The starting design was an antibody Fv directed at the C-terminal portion of a transcriptional regulatory protein from Ferrimonas marina, and it sat against the first few dozen residues of that sequence. All structures and outcomes described here came from computation, not from an assay.

Target sequence: MCNCDLKTRCAVAEFVASSDALVVSHNGKIYFPEKKQYLHVAHVRAMCLFASRVGQVVPVDVLKQYVWGNKEVSDPTVRGLIATLRLIARGSGRNLYTERGKGYLLVEAE

Starting design: VH: DVQLQESGPSLVKPSQTLSLTCSVTGDSRTSKFWSWIRKFPGNRLEYMGYVSDSDNTFYNPSLKSRISITRDTSKNQYYLDLNSVTTEDTATYYCANRLLEYWGQGTLVTVSA VL: DIVLTQSPATLSVTPGNSVSLSCRASQSVFIVLHWYQQKSHESPRLLIKFASTRLSGIPSRFSGSGSGTDFTLSINSVETEDFGMYFCQQNLEIPWTFGGGTKLEIK

Backbone model:
Amino acid sequence: MCNCDLKTRCAVAEFVASSDALVVSHNGKIYFPEKKQYLHVAHVRAMCLFASRVGQVVPVDVLKQYVWGNKEVSDPTVRGLIATLRLIARGSGRNLYTERGKGYLLVEAE
Amino acid sequence: DVQLQESGPSLVKPSQTLSLTCSVTGDSRTSKFWSWIRKFPGNRLEYMGYVSDSDNTFYNPSLKSRISITRDTSKNQYYLDLNSVTTEDTATYYCANRLLEYWGQGTLVTVSA
Amino acid sequence: DIVLTQSPATLSVTPGNSVSLSCRASQSVFIVLHWYQQKSHESPRLLIKFASTRLSGIPSRFSGSGSGTDFTLSINSVETEDFGMYFCQQNLEIPWTFGGGTKLEIK
């Protein structure tokens, strides 16, 4: 489940456990019932990054490097990932904002 | 603050269906999943399943498809149906929110001939 | 299923002394492990969420620690109202499961 290189805790596990949008199946895969699909590793890595940086802007280049490494990815691919993460964030009482010219920001909804 | 209350019969005969209602009052916006849990004699707790406000459900496989959890969100009520009960289903039944922070008072259901 | 094993099954303590209750998971639950108290004829009461976060209104003598598979609930200077059952619970992975409980009783 937790495929992030973050420190002492798995921020994804906390995010998923508090989310009304996600369920962890008995095989450890993260299921997204609204889309009737299991999350791809790219979504899981992005969740790890954002959950570890709540309240901090994540630059697009940092997101791309963390999720896909040195692979070139298109802007529509990034926007599609963000759209999915925005839905998931709302299920956990959070909002994922676009900060124009800077990147993306996950905050607590309250 | 959210308050939950279970209601239903306290005695059910073997082979019948156990049907309970969970009524939720107060600010329910803190949860979209509503759970049923039971406590057997001898203090063993079992998570039975949940229903979400989007009608997604999970049922513990231990209940072998005997369980159905449904909702009426216009009434803030959530329902447990457990089919084909036996004396082994005698337990105190609780409803709760997703994080199990808010629990009902519990209702004892005895399955006896 | 993730099995939570609590030990000891029964813990006898004189009020004023401190105790530690153990919960071990059959696989990592990271910090998605919660502690409940249940007194006779009451509903379970959540004490600690996410291994170490004490809920509002819970006395500071209760504390939780651990991550992964090994978790501890500590009660410093046990009071008479603390006697009862204590359960750990994971809701990381379905089916969500409870430990078998530790009964805290007066020595």

Numbering runs sequentially along each chain rather than by an antibody scheme. Binder residues are marked VH or VL, and unmarked residues belong to the target. VL Phe30, VL Ile31, VL Val32, VL Phe50 and VL Leu92 gathered around the helix bearing Ala13, Glu14 and Ala17. VL Glu93 and VL Ile94, in CDR-L3, lay along the strand from Val23 to Ser25. VH Arg98, in CDR-H3, hydrogen-bonded to the backbone of Val16, Ala17 and Ser19, while CDR-H1 met the loop residue Asp20 and CDR-H2 reached Pro33. Each variant was made from, and compared with, the best design so far.

Variant 1 carried VL p.Leu92Ile, replacing a leucine that rested on Met1 and Ala13. The predicted consequence was greatly weakened binding, and no reliable complex emerged. Isoleucine is equally hydrophobic but branches nearer the backbone, so shape probably mattered here.

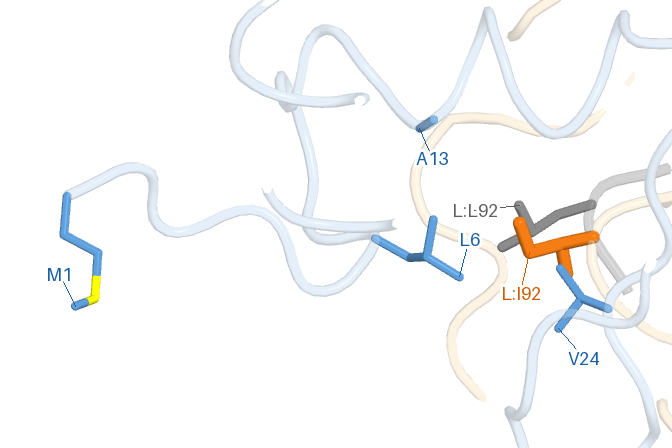
VL p.Leu92Ile near Met1, Ala13 and Val24, with the old side chain gray, the new one orange and target residues blue. Here and below, any dashes link polar atoms that lie close in one sampled model; the text follows the consensus of the predictions, so the two can differ.

Variant 2 combined VH p.Phe33Ile, VL p.Phe50Asp and VL p.Leu92Ile. The original residues lay, respectively, against Asp20, against Glu14 and Ala17, and against Met1 and Ala13. As a result, much predicted affinity was lost, and the binder could not be placed with confidence. An aspartate might be repelled by Glu14, but VL p.Leu92Ile had been damaging enough alone.

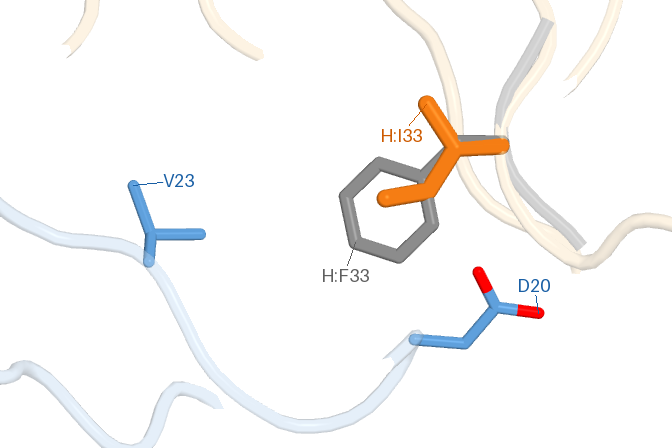
VH p.Phe33Ile near Asp20 and Val23, with the variant overlaid on the earlier design's pose.

Variant 3 paired VH p.Ser31Asp, at a serine grazing Asp20, with VL p.Val32Ile, at a valine touching Ala13 and Ala17. For this variant, predicted affinity fell, and the pose was uncertain. Repulsion from Asp20 or crowding against the helix could have been responsible.

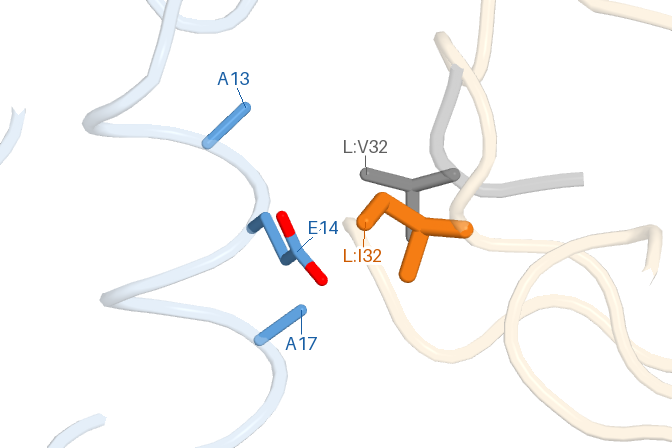
VL p.Val32Ile beside Ala13, Glu14 and Ala17.

Variant 4 introduced VL p.Glu93Gln, where the glutamate ran along Val24, Ser25 and His26. As far as predicted binding went, the change was beneficial, and this became the best design so far. The glutamine kept Val24 and His26 and hydrogen-bonded to the His26 backbone, although it left Ser25 and VH Arg98 lost its bond to Ala17. An amide can donate a hydrogen bond where a carboxylate cannot, which may explain the gain.

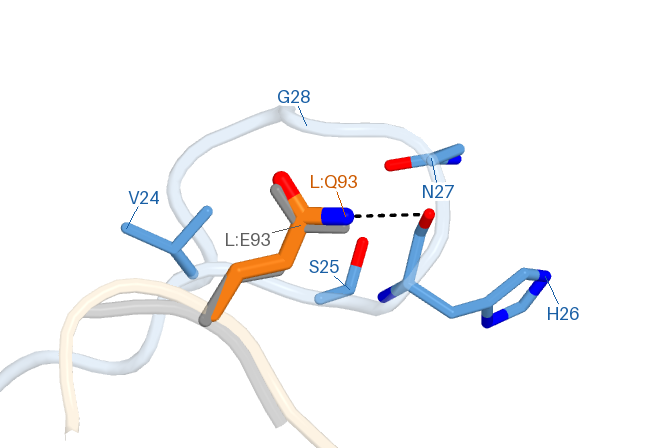
VL p.Glu93Gln alongside Val24, Ser25 and His26.

Variant 5 comprised VH p.Ser31His, VH p.Lys32Gly and VL p.Ile31Met. The serine had brushed Asp20, the lysine had made a backbone hydrogen bond to it, and the isoleucine had leaned on Glu14. Following these changes, the binder was expected to bind about as tightly as before, and they were not kept. The histidine found no steady partner, the glycine hardly reached Asp20, and the methionine lay on Arg9. VH Arg98 regained its bond to Ala17, so losses and gains may have cancelled.

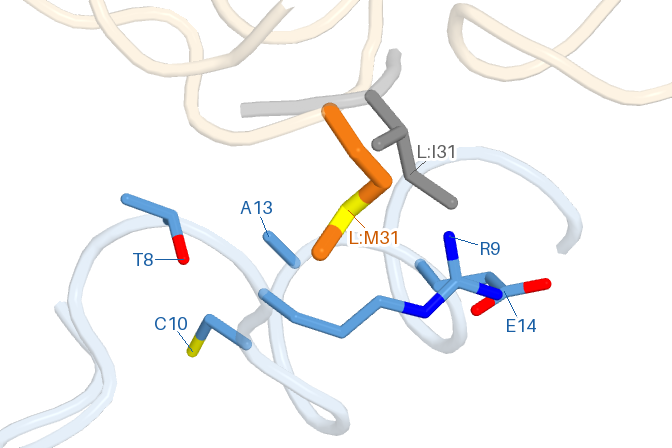
VL p.Ile31Met near Arg9, Ala13 and Glu14.

Variant 6 made the change VH p.Asn56Val at a residue resting on Pro33. The predicted consequence was preserved binding, and the asparagine stayed. Valine touched the same proline, suggesting that this contact did not need a polar group.

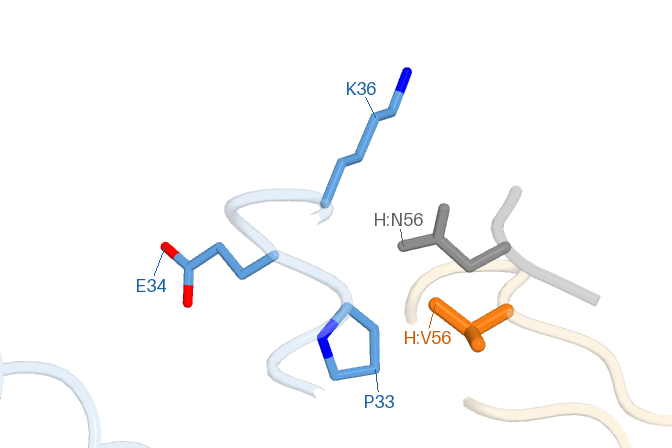
VH p.Asn56Val near Pro33, Glu34 and Lys36.

Variant 7 carried VL p.Phe30Tyr in CDR-L1, where the ring covered Cys2, Cys10 and Ala13. As a result, predicted affinity was neither gained nor lost, and the change was set aside. Tyrosine kept those contacts and added Met1, while VL Ile31 reached Arg9. The shared ring apparently did the work.

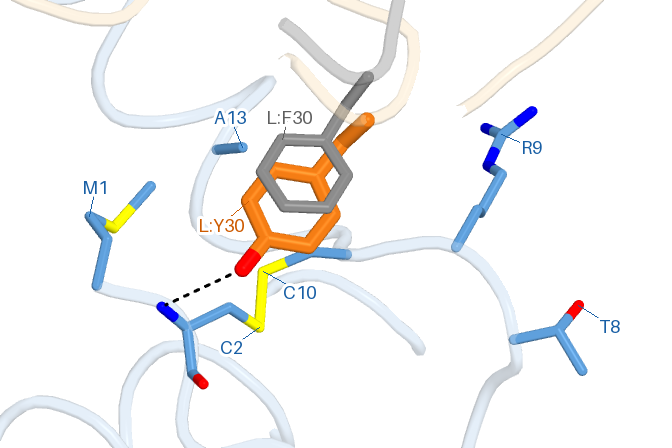
VL p.Phe30Tyr among Met1, Cys2, Cys10 and Ala13.

Variant 8 brought together VH p.Lys32Ser, VH p.Tyr50Phe and VL p.Leu92Glu. The lysine had bonded to Asp20 through the backbone, the tyrosine had skimmed Val23, and the leucine had met Met1 and Ala13. Predicted affinity fell steeply, with no dependable pose. Placing a charge on that nonpolar patch was a plausible cause, though it was not tested alone.

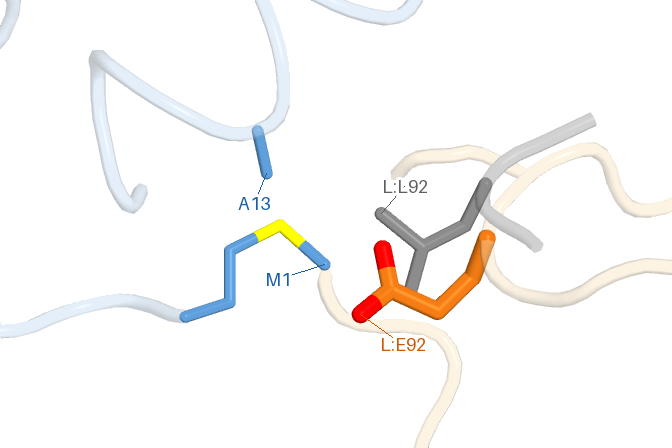
VL p.Leu92Glu near Met1 and Ala13, with the variant superimposed on the earlier design's pose.

Variant 9 joined VL p.Phe30Gly, removing the ring over Cys2, Cys10 and Ala13, to VL p.Gln93Asp, replacing the amide bonded to His26. For predicted binding, the pair was severely detrimental, and the binder's position was unresolved. Either change could have been costly, since glycine offers no side chain for packing and aspartate is short and cannot donate a side-chain hydrogen bond.

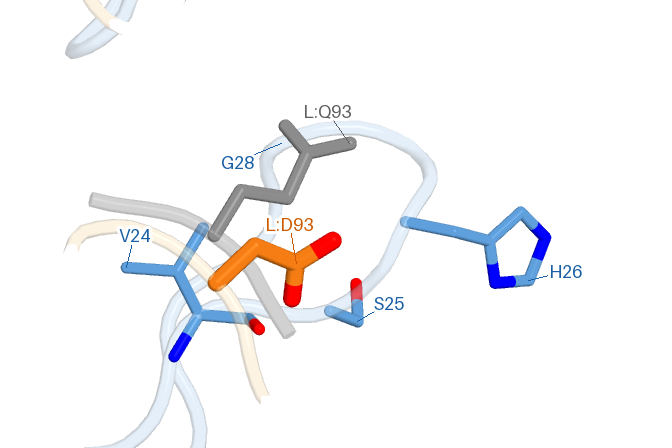
VL p.Gln93Asp beside Val24, Ser25 and His26.

Variant 10 was made up of VH p.Lys32Arg, VH p.Asp53Pro and VH p.Leu99Thr. The lysine had its backbone bond to Asp20, the aspartate had no lasting contact, and the leucine only grazed Ala17 and Ser18. Following these changes, the binder was predicted to bind more tightly, and all three were carried forward. The arginine kept the bond and also lay against Asp20, while the proline made no steady contact and the threonine remained marginal. VH Arg98 settled on Ala17 as VL Val32 left it, and VL Ile31 reached Arg9. Arginine suits an acidic neighbor, but removing a negative charge or stiffening CDR-H2 might equally have helped.

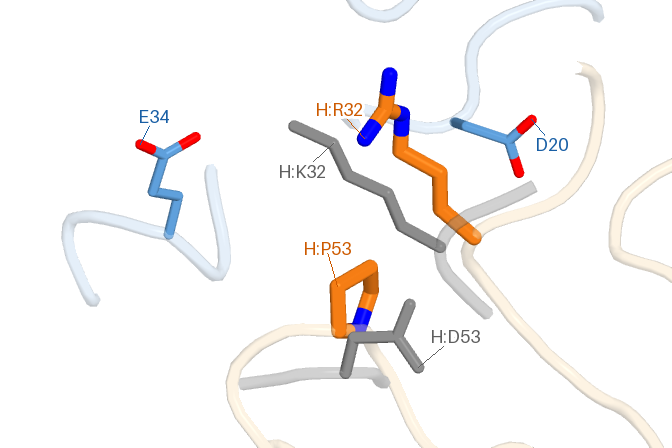
VH p.Lys32Arg and VH p.Asp53Pro, shown with Asp20 and Glu34.

Variant 11 combined VH p.Ser52Thr, at a serine just reaching Pro33, with VL p.Ser28Asn, at one without a stable partner. The predicted consequence was strengthened binding, making this the best design so far. The threonine packed against Pro33, and the asparagine lightly touched Leu6 and Lys7. VH Phe33 and VL Trp96 closed on Val23, and VL Phe30 gained Arg9. Threonine's extra methyl group may have improved the fit, although the two changes were not separated.

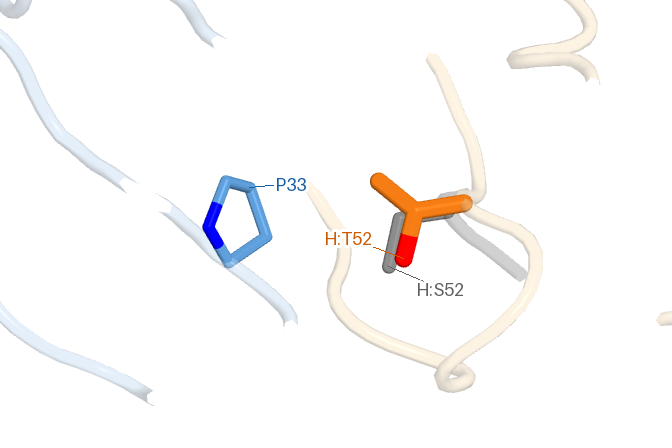
VH p.Ser52Thr next to Pro33.

Variant 12 comprised VH p.Ser54Leu, VL p.Asn28Asp and VL p.Leu92Tyr. The serine had brushed Pro33 and Glu34, the asparagine had brushed Leu6 and Lys7, and the leucine had sat on Ala13. As a result, a great deal of predicted affinity was lost. The new leucine touched Glu34, the aspartate formed a salt bridge with Arg9, and the tyrosine hydrogen-bonded to Thr8 instead of covering Ala13. However, VH Phe33 lost a backbone bond to Asp20, VH Thr52 left Pro33, and VL Ile31 left Arg9. The new contacts seemingly came at the expense of the overall fit.

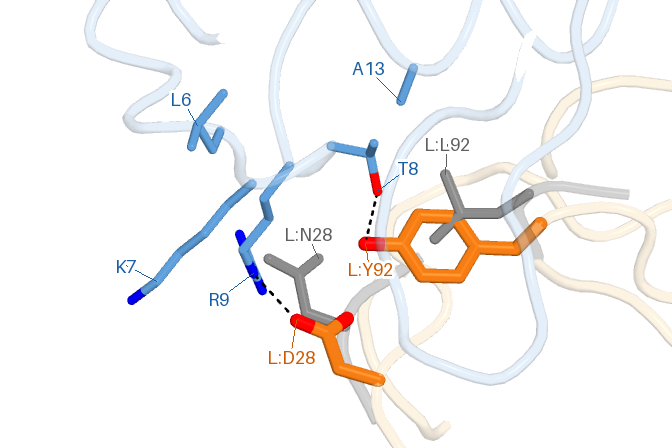
VL p.Leu92Tyr and VL p.Asn28Asp near Thr8, Arg9 and Ala13.

Variant 13 introduced VL p.Ile94Tyr, where the isoleucine paired backbone to backbone with Val24 and rested on Ser25. Predicted affinity dropped sharply. The backbone bond survived, but the Ser25 contact did not. VH Phe58 came onto Val23 and Tyr31, whereas VH Phe33 lost Val23 and its bond to Asp20, and VH Arg98 slipped off Ala17. The larger ring probably shifted how VH sat.

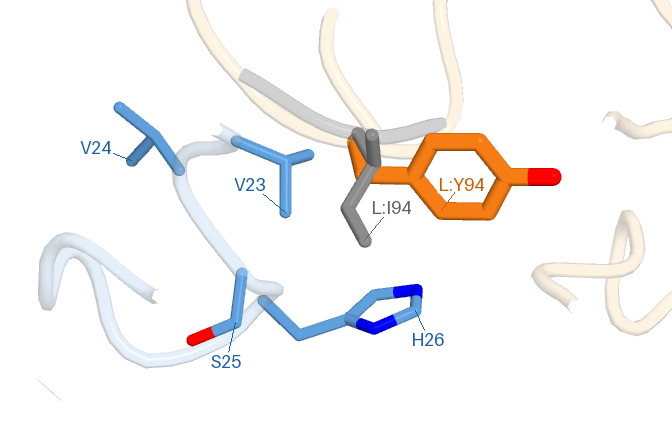
VL p.Ile94Tyr along Val23, Val24, Ser25 and His26.

Variant 14 carried VH p.Thr99Pro, at a threonine that by then lay against Ser18. In terms of predicted binding, the change was strongly detrimental. The proline held no steady contact, and although VL Ile94 gained Val23, VH Phe33 lost its bond to Asp20, VH Arg98 left that residue, and VH Thr52 left Pro33. Since both leucine and threonine had been accommodated, proline's backbone constraint may have distorted CDR-H3.

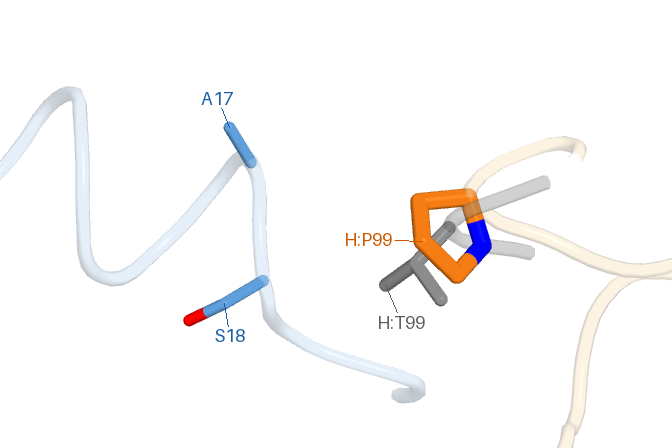
VH p.Thr99Pro near Ala17 and Ser18.

Variant 15 combined VH p.Asn56Ile, VL p.Asn28Glu and VL p.Val32Met. The original residues had touched Pro33, the fringe of Leu6 and Lys7, and Ala13, respectively. Following these changes, the binder was expected to bind far less tightly, and no trustworthy pose was found. As in variant 3, enlarging VL Val32 may have crowded the helix, but neither variant isolated that change.

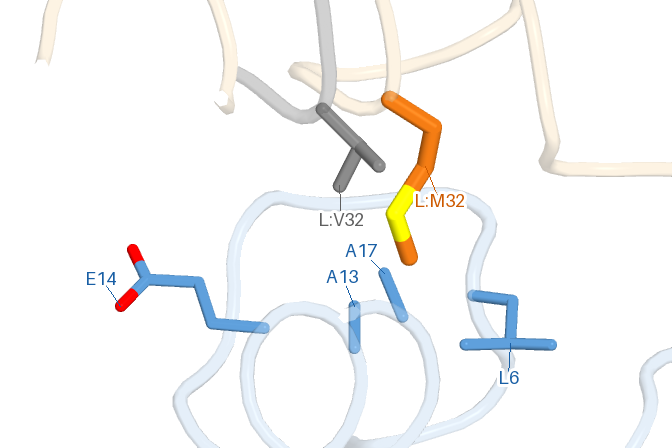
VL p.Val32Met near Ala13, Glu14 and Ala17.

Variant 16 contained VH p.Tyr50Arg, VH p.Ser54Glu and VL p.Phe50Tyr. The tyrosine had packed against Val23, the serine had skimmed Pro33 and Glu34, and the phenylalanine had covered Glu14 and Ala17. The predicted consequence was much weaker binding, without a credible pose. A charge against Val23 or an acid near Glu34 could have been unfavorable, but no contacts were available to decide.

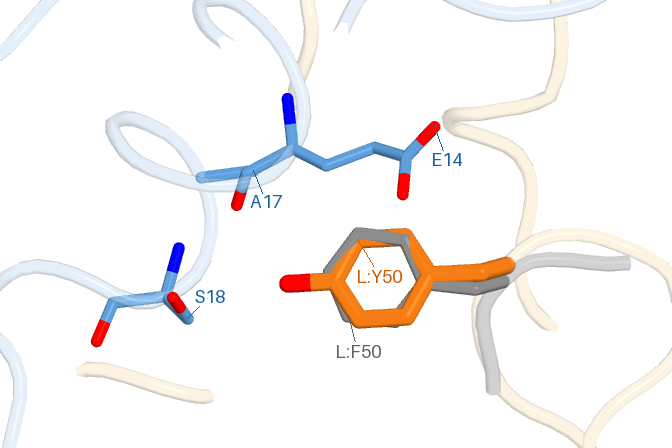
VL p.Phe50Tyr near Glu14, Ala17 and Ser18, with the variant placed on the earlier design's pose.

Variant 17 paired VH p.Arg98Pro with VL p.Phe30Ser. The arginine had bonded to the backbone of Val16, Ser19 and Leu22, and the phenylalanine had covered Cys4, Arg9 and Cys10. As a result, predicted affinity was heavily reduced. The proline touched only Asp20, and the serine scarcely reached Leu6 and Thr8. CDR-H2 formed new hydrogen bonds to Glu34, but VH Tyr50 left Val23 and VH Phe33 lost its bond to Asp20. Removing two large anchoring side chains probably let the binder slide.

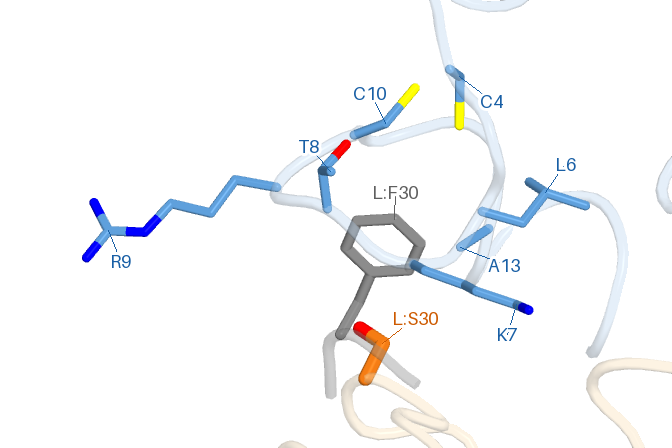
VL p.Phe30Ser near Cys4, Leu6, Thr8, Arg9 and Cys10.

Variant 18 joined VH p.Thr99Asn, at the Ser18 contact, to VL p.Phe30Leu, at the ring over Cys4, Arg9 and Cys10. For this variant, predicted affinity fell a long way. The asparagine only grazed Ala17 and Ser18, and the leucine lay on Leu6, Lys7 and Thr8 instead. VL Leu92 left Ala13, the framework residue VL Ser67 left Thr8, and VH Phe33 lost its bond to Asp20. This was consistent with a need for an aromatic ring, although the asparagine may have contributed.

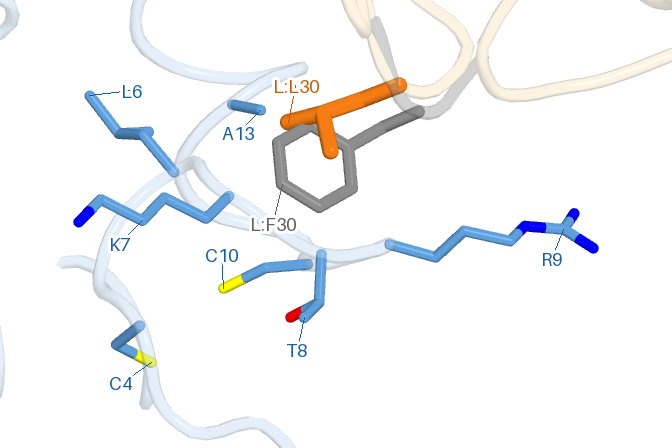
VL p.Phe30Leu among Cys4, Leu6, Lys7, Thr8, Arg9 and Cys10.

The best design overall was variant 11, which had a confidently modelled interface and was predicted to bind far better than the start. It carried VH p.Lys32Arg, VH p.Ser52Thr, VH p.Asp53Pro, VH p.Leu99Thr, VL p.Ser28Asn and VL p.Glu93Gln.

Final design: VH: DVQLQESGPSLVKPSQTLSLTCSVTGDSRTSRFWSWIRKFPGNRLEYMGYVTPSDNTFYNPSLKSRISITRDTSKNQYYLDLNSVTTEDTATYYCANRTLEYWGQGTLVTVSA VL: DIVLTQSPATLSVTPGNSVSLSCRASQNVFIVLHWYQQKSHESPRLLIKFASTRLSGIPSRFSGSGSGTDFTLSINSVETEDFGMYFCQQNLQIPWTFGGGTKLEIK

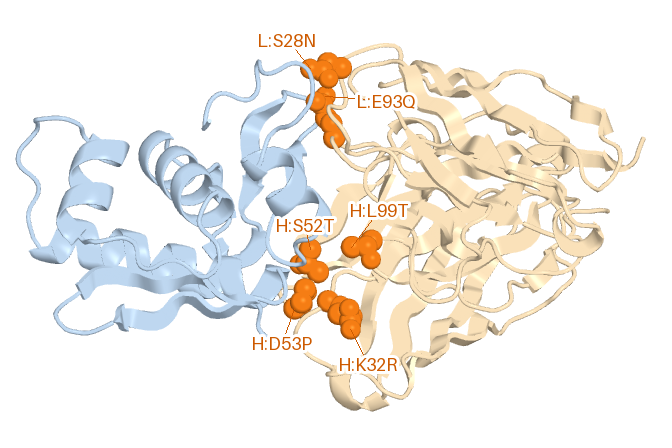
The whole final complex, with the target pale blue, the binder pale orange and side chains that differ from the start as orange spheres.

Taken together, the predictions favored close nonpolar packing on the target's helix and hydrogen bonds to its exposed backbone. Around the helix, that meant leucine at VL 92 and a compact valine at VL 32 against Ala13, with phenylalanine at VL 50 over Glu14 and Ala17. The neighboring loop at Cys10 appeared to want an aromatic ring at VL 30. Along the strand, glutamine was preferred at VL 93 for the His26 backbone and isoleucine at VL 94 beside Val24 and Ser25, while VH Phe33, VH Tyr50 and VL Trp96 enclosed Val23. The best design also held the Asp20 loop with VH Arg98, VH Arg32 and VH Phe33, and met Pro33 with VH Thr52 and a more tolerant VH 56, though changes made in groups could not be credited individually.

The clearest things to avoid, each predicted to be damaging alone, were isoleucine at VL 92, tyrosine at VL 94 and proline at VH 99. Combined changes also argued, less directly, against losing the ring at VL 30 or the arginine at VH 98, enlarging VL 32, and placing acids beside Glu14, Asp20 or Glu34.